The target is an AcrR family transcriptional regulator from Leptospira.

Target sequence: MPKIVDHNLYRIELLSKSLPIFVSKGVASVSMRELSKELGVSTGTLYHYFPTKEALFSSMVKHLVTLDAEAIHKLSEDTTSIIDIMNFISGKEMHFLNLILLAIDVKRHLSDSRELQKLVDDSFLAYETALNRFFQKETNGNGGKAFLAFFVGALFLKSKGDEDTSWIEFFEGLGYLGNLFSDQAKNID

Starting binder sequence: MKLTKEEEKENLRLGLDLVNYALDFIYDFLKEKGEVTEEFEREYKEAKEYVRKAFEEQIKKVD

Here is the predicted structure of the unmutated complex.
Amino acid sequence: MPKIVDHNLYRIELLSKSLPIFVSKGVASVSMRELSKELGVSTGTLYHYFPTKEALFSSMVKHLVTLDAEAIHKLSEDTTSIIDIMNFISGKEMHFLNLILLAIDVKRHLSDSRELQKLVDDSFLAYETALNRFFQKETNGNGGKAFLAFFVGALFLKSKGDEDTSWIEFFEGLGYLGNLFSDQAKNID
Amino acid sequence: MKLTKEEEKENLRLGLDLVNYALDFIYDFLKEKGEVTEEFEREYKEAKEYVRKAFEEQIKKVD
């Protein structure tokens, strides 16, 4: 009897395994042949699901960003605590850093691809939109962008060997402004 | 991902700009609401200096 394959689940599995390969090899540099070898599938199987490297990359980014935005949105429905979003980010620090590094890679090395440039822009907008729900009365609609900028910047600082500095220590170094973030989270609770 | 030293420095410079943008947004928002004291002004300046020093220290370590 032929093995029953859930093509949606298998496709999602391939997408989930692709992130570290793109990070390791670079988006512009990696080939479909290298991707199939690293994923442990035939090149023919990979092409069956994704006609191009760009299609695989775009599908992977859309999938991961959608999951993240849905998780952030669900957090905003279950709690309005900014501490919960900080815990979500710190629990997935490498995941977010990898996505940011890929976004920068696309901006730097694939500037001629209008499709991939739009993908990056749409992805940042998805995170911004999801984050705006945590800044209800304080945001006038722009708090999510400010928070996104803060976390991207802090991730770059932390990634450069400042592994001993926790998110809490970084907030403490910001003094009163860091306390405002903490006080806002407490007021929501 | 393997980054060149110059790319690492560029990422850190971008990070500094983004954190400053976030700090300036919060400051301007509270100032527009009339919720800024002299103590808040002083701490805002101290936060900006802390961030600048933190990023410059890491940029220097890239060599």

All structures and binding effects here are computed predictions, untested by experiment.

## Step 1: A22F, F29Y, K33S

Q: The binder's Ala22 packs against the target's Phe150, Phe29 meets the target's Glu138, and Lys33 has no regular partner. Are A22F, F29Y and K33S likely to hurt the interaction?

A: Yes, they are predicted to hurt it badly, leaving no reliable bound arrangement. A ring may not fit where alanine's methyl group sits, though the other edits could contribute. The starting design remains the parent sequence.

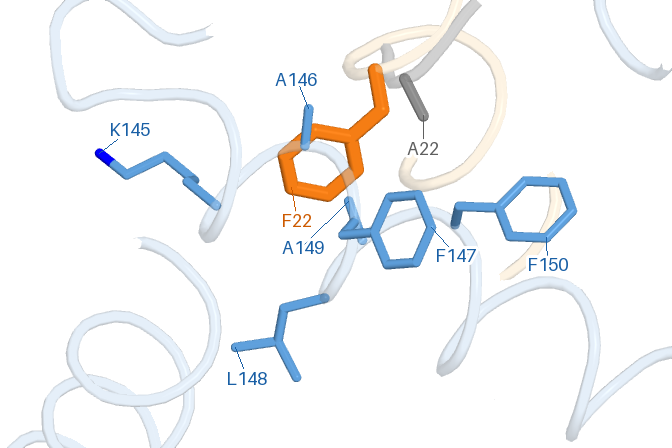
A22F, overlaid on the parent's pose near the target's Ala146, Ala149 and Phe150, with old side chain gray, new orange and target residues blue. Throughout, dashed lines are the polar contacts of just the one model drawn; the text follows the consensus of the predictions, so the two can differ.

## Step 2: L14F

Q: Leu14, in the binder's first helix, only grazes the target's Ile104 and Phe156. Does L14F tighten or loosen predicted binding?

A: It tightens it, by the look of the model, and joins the parent sequence. Phe14 itself just brushes the target's Phe156, but binder Phe25 and Ile26 gain packing on target Thr139 and Leu180, respectively. Perhaps the larger ring shifts how the helix sits.

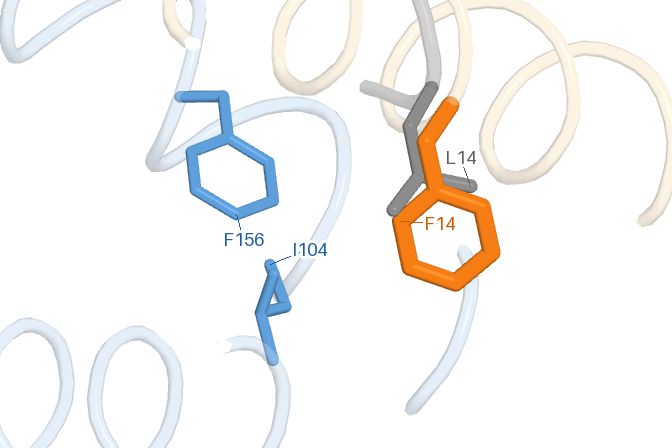
L14F beside the target's Ile104 and Phe156.

## Step 3: E7L

Q: The binder's Glu7 lies against the target's Arg108. Is the E7L version expected to be a better binder than the parent sequence?

A: No, it is predicted to be far poorer, with no dependable docking position, and is dropped. This lone edit removes a negative charge beside a positive arginine, which suggests the site needs polar complementarity that leucine cannot offer.

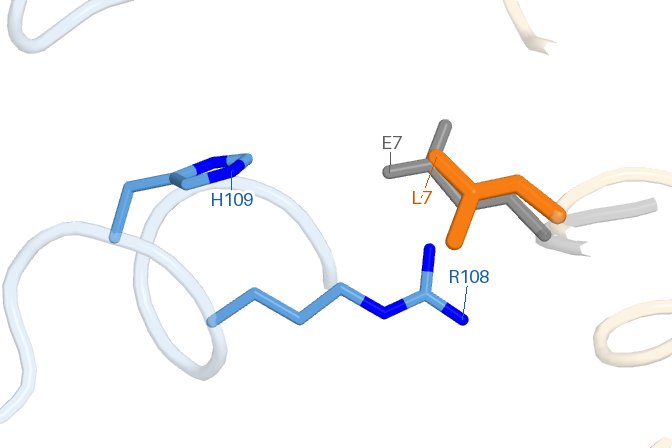
E7L with the target's Arg108 and His109.

## Step 4: F29K, V51F

Q: The binder's Phe29 rests on the target's Glu138 and Thr139, while Val51, in the second helix, makes no lasting contact. What happens to binding with F29K and V51F?

A: Predicted affinity goes up, and both edits carry forward. Phe51 reaches the target's Phe150 and Leu157, plausibly filling a hydrophobic space that valine cannot span. Lys29 only skims target Glu138, though its charge may suit that acidic neighbor. Their contributions cannot be separated.

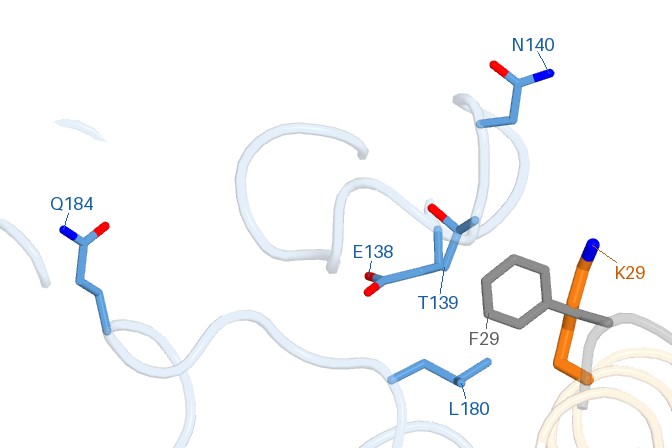
F29K near the target's Glu138 and Thr139.

## Step 5: E10D, G15D, L30V

Q: The binder's Glu10 forms a salt bridge with the target's Arg108, Gly15 lightly touches target Gly153 and Phe156, and Leu30 has no steady partner. How does the E10D, G15D, L30V variant compare with the parent sequence?

A: It is predicted to bind far more weakly, with no clear placement, and is discarded. The shorter Asp10 may struggle to reach the arginine, or Asp15 may force a charge into a tight, nonpolar spot.

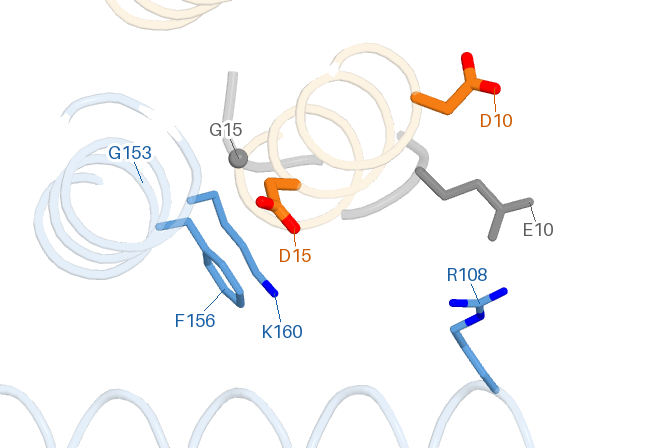
G15D and E10D with the target's Arg108, Gly153 and Phe156.

## Step 6: K2L, E8K, V19W

Q: On the binder, Lys2 grazes target Ser24, Glu8 pairs with target Lys160, and Val19 packs against target Phe150 and Gly153. Would K2L, E8K and V19W harm the interaction?

A: Yes, severely, according to the model, which cannot settle on a complex. Lys8 would replace an attraction with repulsion, and tryptophan may be too bulky for valine's place. Either could explain the result, and the parent sequence stands.

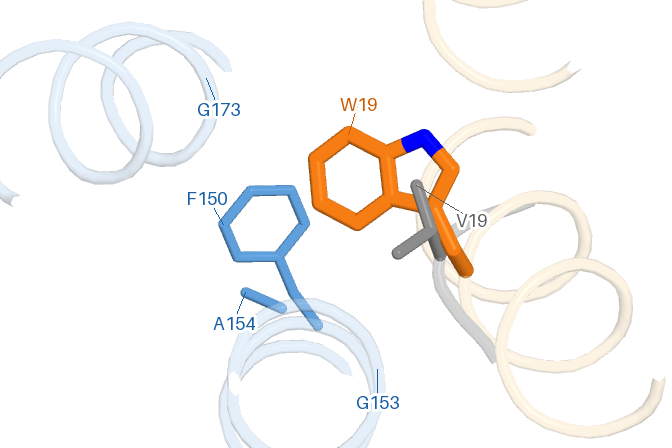
V19W, superimposed on the parent's pose, by the target's Phe150, Gly153 and Ala154.

## Step 7: G15I, Q58L

Q: The binder's Gly15 sits lightly against the target's Gly153 and Phe156, and Gln58 leans on the target's Lys160. With G15I and Q58L, is binding tightened or loosened?

A: Greatly loosened in the prediction, with no convincing pose, so neither edit stays. Both replacements of Gly15, one charged and one hydrophobic, accompany this result. That hints at a lack of room, although neither is tested alone.

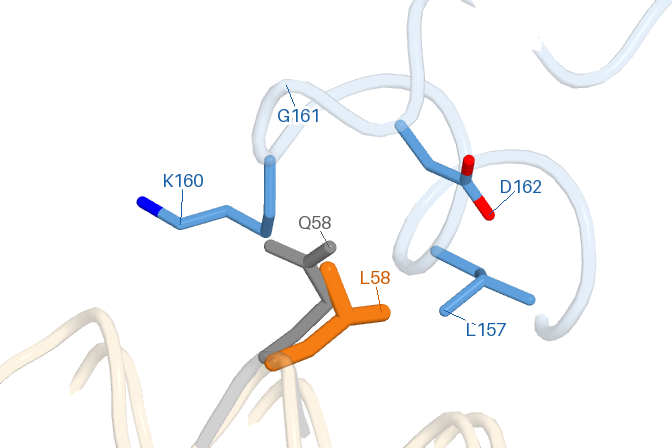
Q58L, placed on the parent's pose, near the target's Leu157 and Lys160.

## Step 8: N11D, F51V

Q: The binder's Asn11 hydrogen-bonds to target Arg108 and packs on target Phe156, while Phe51 contacts target Phe150 and Leu157. Do N11D and F51V make a better binder?

A: No, a poorer one is predicted, and the parent sequence holds. Asp11 forms a salt bridge with the target's Arg108 and keeps its packing, but Val51 merely brushes target Leu174. Losing the ring's hydrophobic contacts is a plausible cost, though Asp11 may share responsibility.

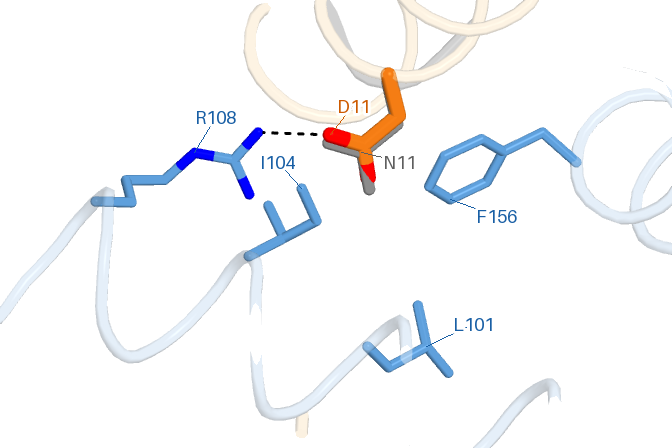
N11D among the target's Ile104, Arg108 and Phe156.

## Step 9: M1F, N11S, E43Y

Q: The binder's Met1 makes backbone hydrogen bonds with target Val23 and Ser24 and packs on target Val23, Leu101 and Asp105. Asn11 engages the target's Arg108 and Phe156, and Glu43 its Tyr176. What do M1F, N11S and E43Y do to binding?

A: It likely falls steeply, as no trustworthy complex emerges, and the edits are set aside. A rigid ring may fit less well than flexible methionine, and serine may be too short to stand in for asparagine.

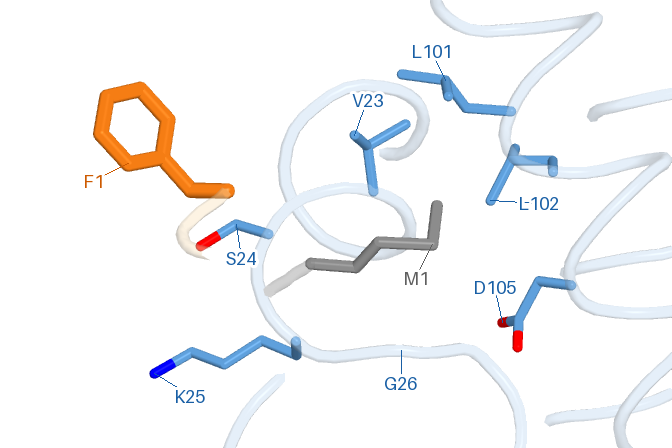
M1F with the target's Val23, Ser24, Leu101 and Asp105.

## Step 10: F14V, Y21F, F25L

Q: The binder's Phe14 skims target Ile104 and Phe156, Tyr21 covers target Ala146 and Ala149, and Phe25 lies across target Thr139, Asn142, Gly143 and Ala146. How does the F14V, Y21F, F25L variant bind relative to the parent sequence?

A: Much more weakly, the model suggests, and without a well-defined position. Two rings and a hydroxyl disappear together, perhaps leaving too little surface against the target's small residues. None of the edits is kept.

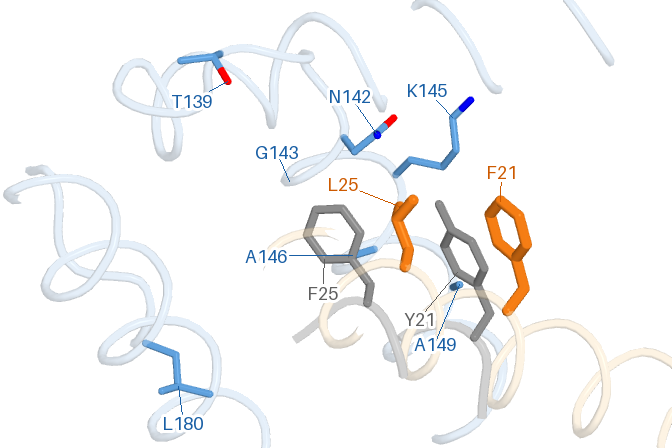
F25L and Y21F facing the target's Asn142, Gly143, Ala146 and Ala149.

## Step 11: K29S, F55L, Q58M

Q: The binder's Lys29 grazes target Glu138, Phe55 packs on target Gly153 and Leu157, and Gln58 meets target Lys160. Are K29S, F55L and Q58M likely to weaken the interaction?

A: Yes, the predicted loss is large, and they are rejected. Ser29 has no stable partner, Leu55 keeps only the target's Leu157, and Met58 touches its Leu157 and Lys160. Elsewhere, binder Glu7 loses a hydrogen bond to target His109, and Tyr21 and Phe25 shed some packing. Small losses may be adding up.

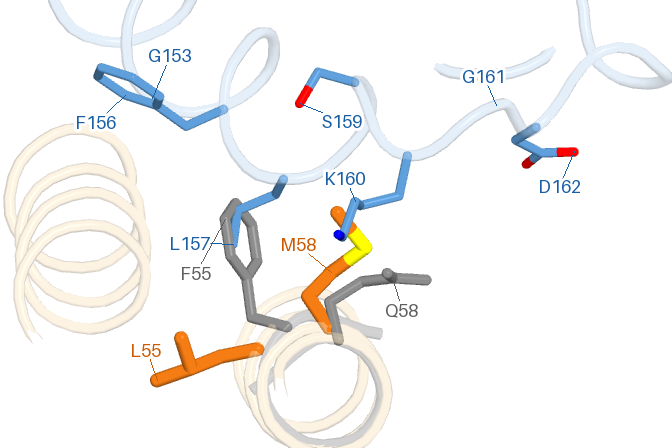
Q58M and F55L by the target's Gly153, Leu157 and Lys160.

## Step 12: F25Y, L30G

Q: The binder's Phe25 spans target Thr139, Asn142, Gly143 and Ala146, while Leu30 has no consistent contact. Do F25Y and L30G tighten or loosen binding?

A: The model points to tighter binding, and both enter the parent sequence. Tyr25 retains most of the ring's packing and hydrogen-bonds to the target's Glu138 and the backbone of its Asn142 and Gly143. Gly30 just touches target Leu180. A hydroxyl seems well suited to this polar edge, although the glycine may also help.

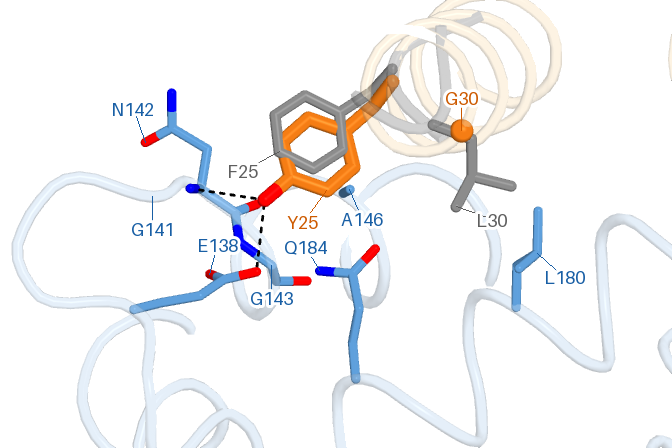
F25Y and L30G with the target's Glu138, Asn142, Gly143 and Leu180.

## Step 13: Y21R, E35K

Q: The binder's Tyr21 packs on target Lys145, Ala146 and Ala149, and the loop residue Glu35 brushes target Tyr176 and Leu180. Is the Y21R, E35K version a better binder?

A: No, it is expected to be much poorer and goes no further. Arg21 holds no steady contact, and Lys35 only grazes target Leu180. Arginine probably covers the alanines less well than a ring and may be repelled by the target's Lys145.

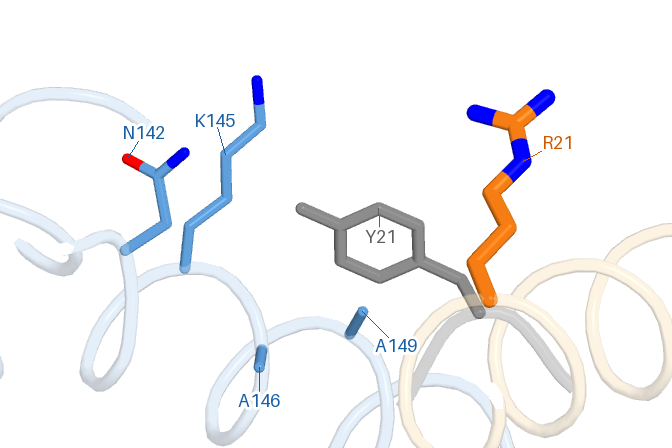
Y21R opposite the target's Lys145, Ala146 and Ala149.

## Step 14: N11D, F55L

Q: The binder's Asn11 contacts target Arg108 and Phe156, and Phe55 now packs only on target Leu157. What happens to binding with N11D and F55L?

A: It likely goes down, so the parent sequence is unchanged. Asp11 again forms a salt bridge with the target's Arg108, now packing on its Ile104 instead of Phe156, and Leu55 keeps its partner. Contacts elsewhere are both gained and lost, leaving the cause unclear. Neither variant with this salt bridge comes out ahead.

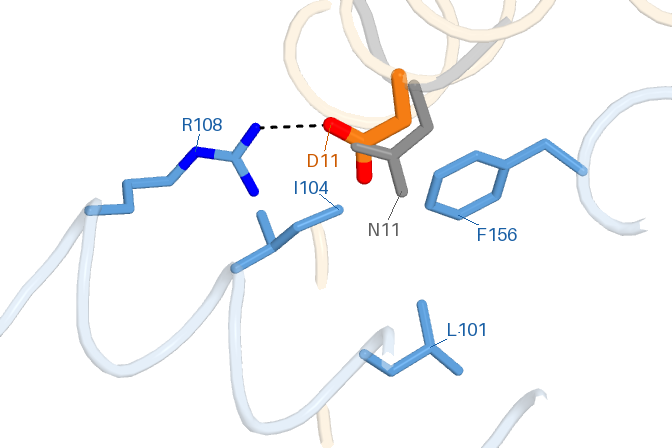
N11D alongside the target's Ile104, Arg108 and Phe156.

## Step 15: E8P, G30S

Q: The binder's Glu8 makes a salt bridge with target Lys160, and Gly30 lightly touches target Leu180. How does the E8P, G30S variant compare with the parent sequence?

A: It is predicted to bind far more weakly, with no credible docked structure, and is dropped. Proline is the likelier cause, since it removes the charge and tends to disrupt helices, while position 30 has already accommodated the larger leucine.

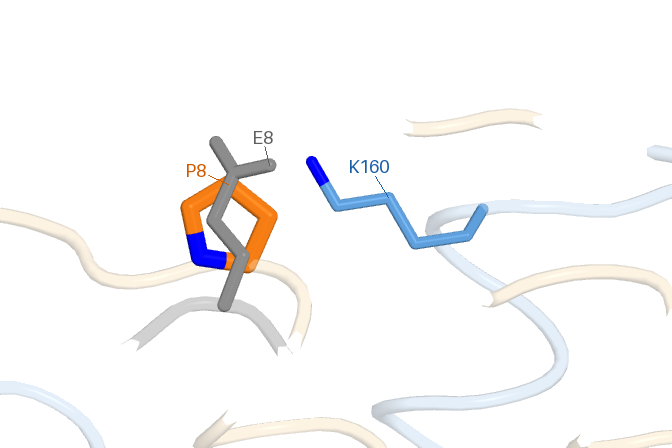
E8P near the target's Lys160.

## Step 16: L18N, I26L, Y50K

Q: The binder's Leu18 packs on target Ala149 and Val152, Ile26 on target Leu177, Leu180 and Phe181, and Tyr50 grazes target Phe170. Are L18N, I26L and Y50K likely to hurt the interaction?

A: No, they are predicted to help, and all are kept. Asn18 retains leucine's partners, Leu26 adds target Leu174, and Lys50 skims target Gly173. Binder Phe14 now packs against the target's Ile104, Val152 and Phe156. Better hydrophobic fit may outweigh the backbone hydrogen bonds lost by binder Tyr25 and Glu43, though no edit can claim sole credit.

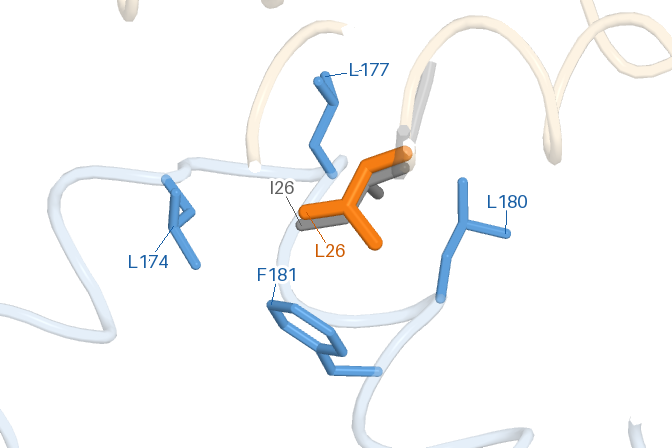
I26L among the target's Leu174, Leu177, Leu180 and Phe181.

## What this target wants

The best design overall carries L14F, L18N, F25Y, I26L, F29K, L30G, Y50K and V51F. It is predicted to bind far better than the starting design, with a confidently modeled interface.

Final binder sequence: MKLTKEEEKENLRFGLDNVNYALDYLYDKGKEKGEVTEEFEREYKEAKEKFRKAFEEQIKKVD

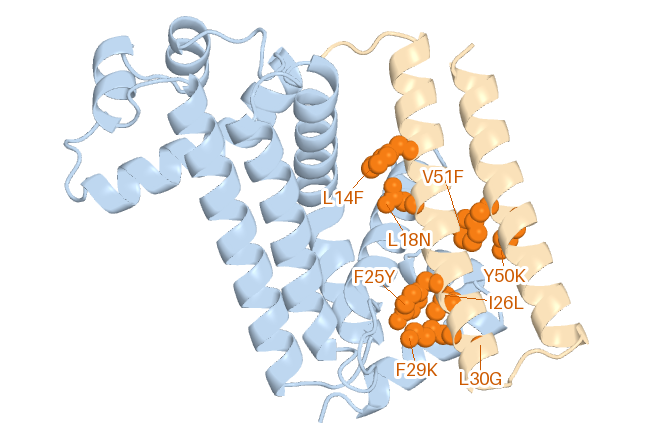
The final complex, with the target pale blue, the binder pale orange and side chains changed from the start as orange spheres.

The predictions favor a hydrophobic center with polar ends. In the center, binder Phe14 covers the target's Ile104, Val152 and Phe156, Phe51 and Phe55 meet its Leu157, and Leu26 and Phe40 pack on its Leu177 and Leu180. Small side chains appear preferable at binder positions 15, 19 and 22, which face target Phe150 or Gly153.

At one end, the models favor Glu7, Glu10 and Asn11 around the target's Arg108, with Met1 tucked against its Val23 and Leu101. At the other, they favor rings at binder positions 21 and 25 over target Ala146, with Tyr25 hydrogen-bonding to target Glu138.

The clearest thing to avoid is leucine in place of Glu7, the only edit predicted to be harmful on its own. The combined edits also argue against crowding the small positions, removing the interface rings, putting a positive charge at binder position 8 or 21, and introducing proline into the first helix.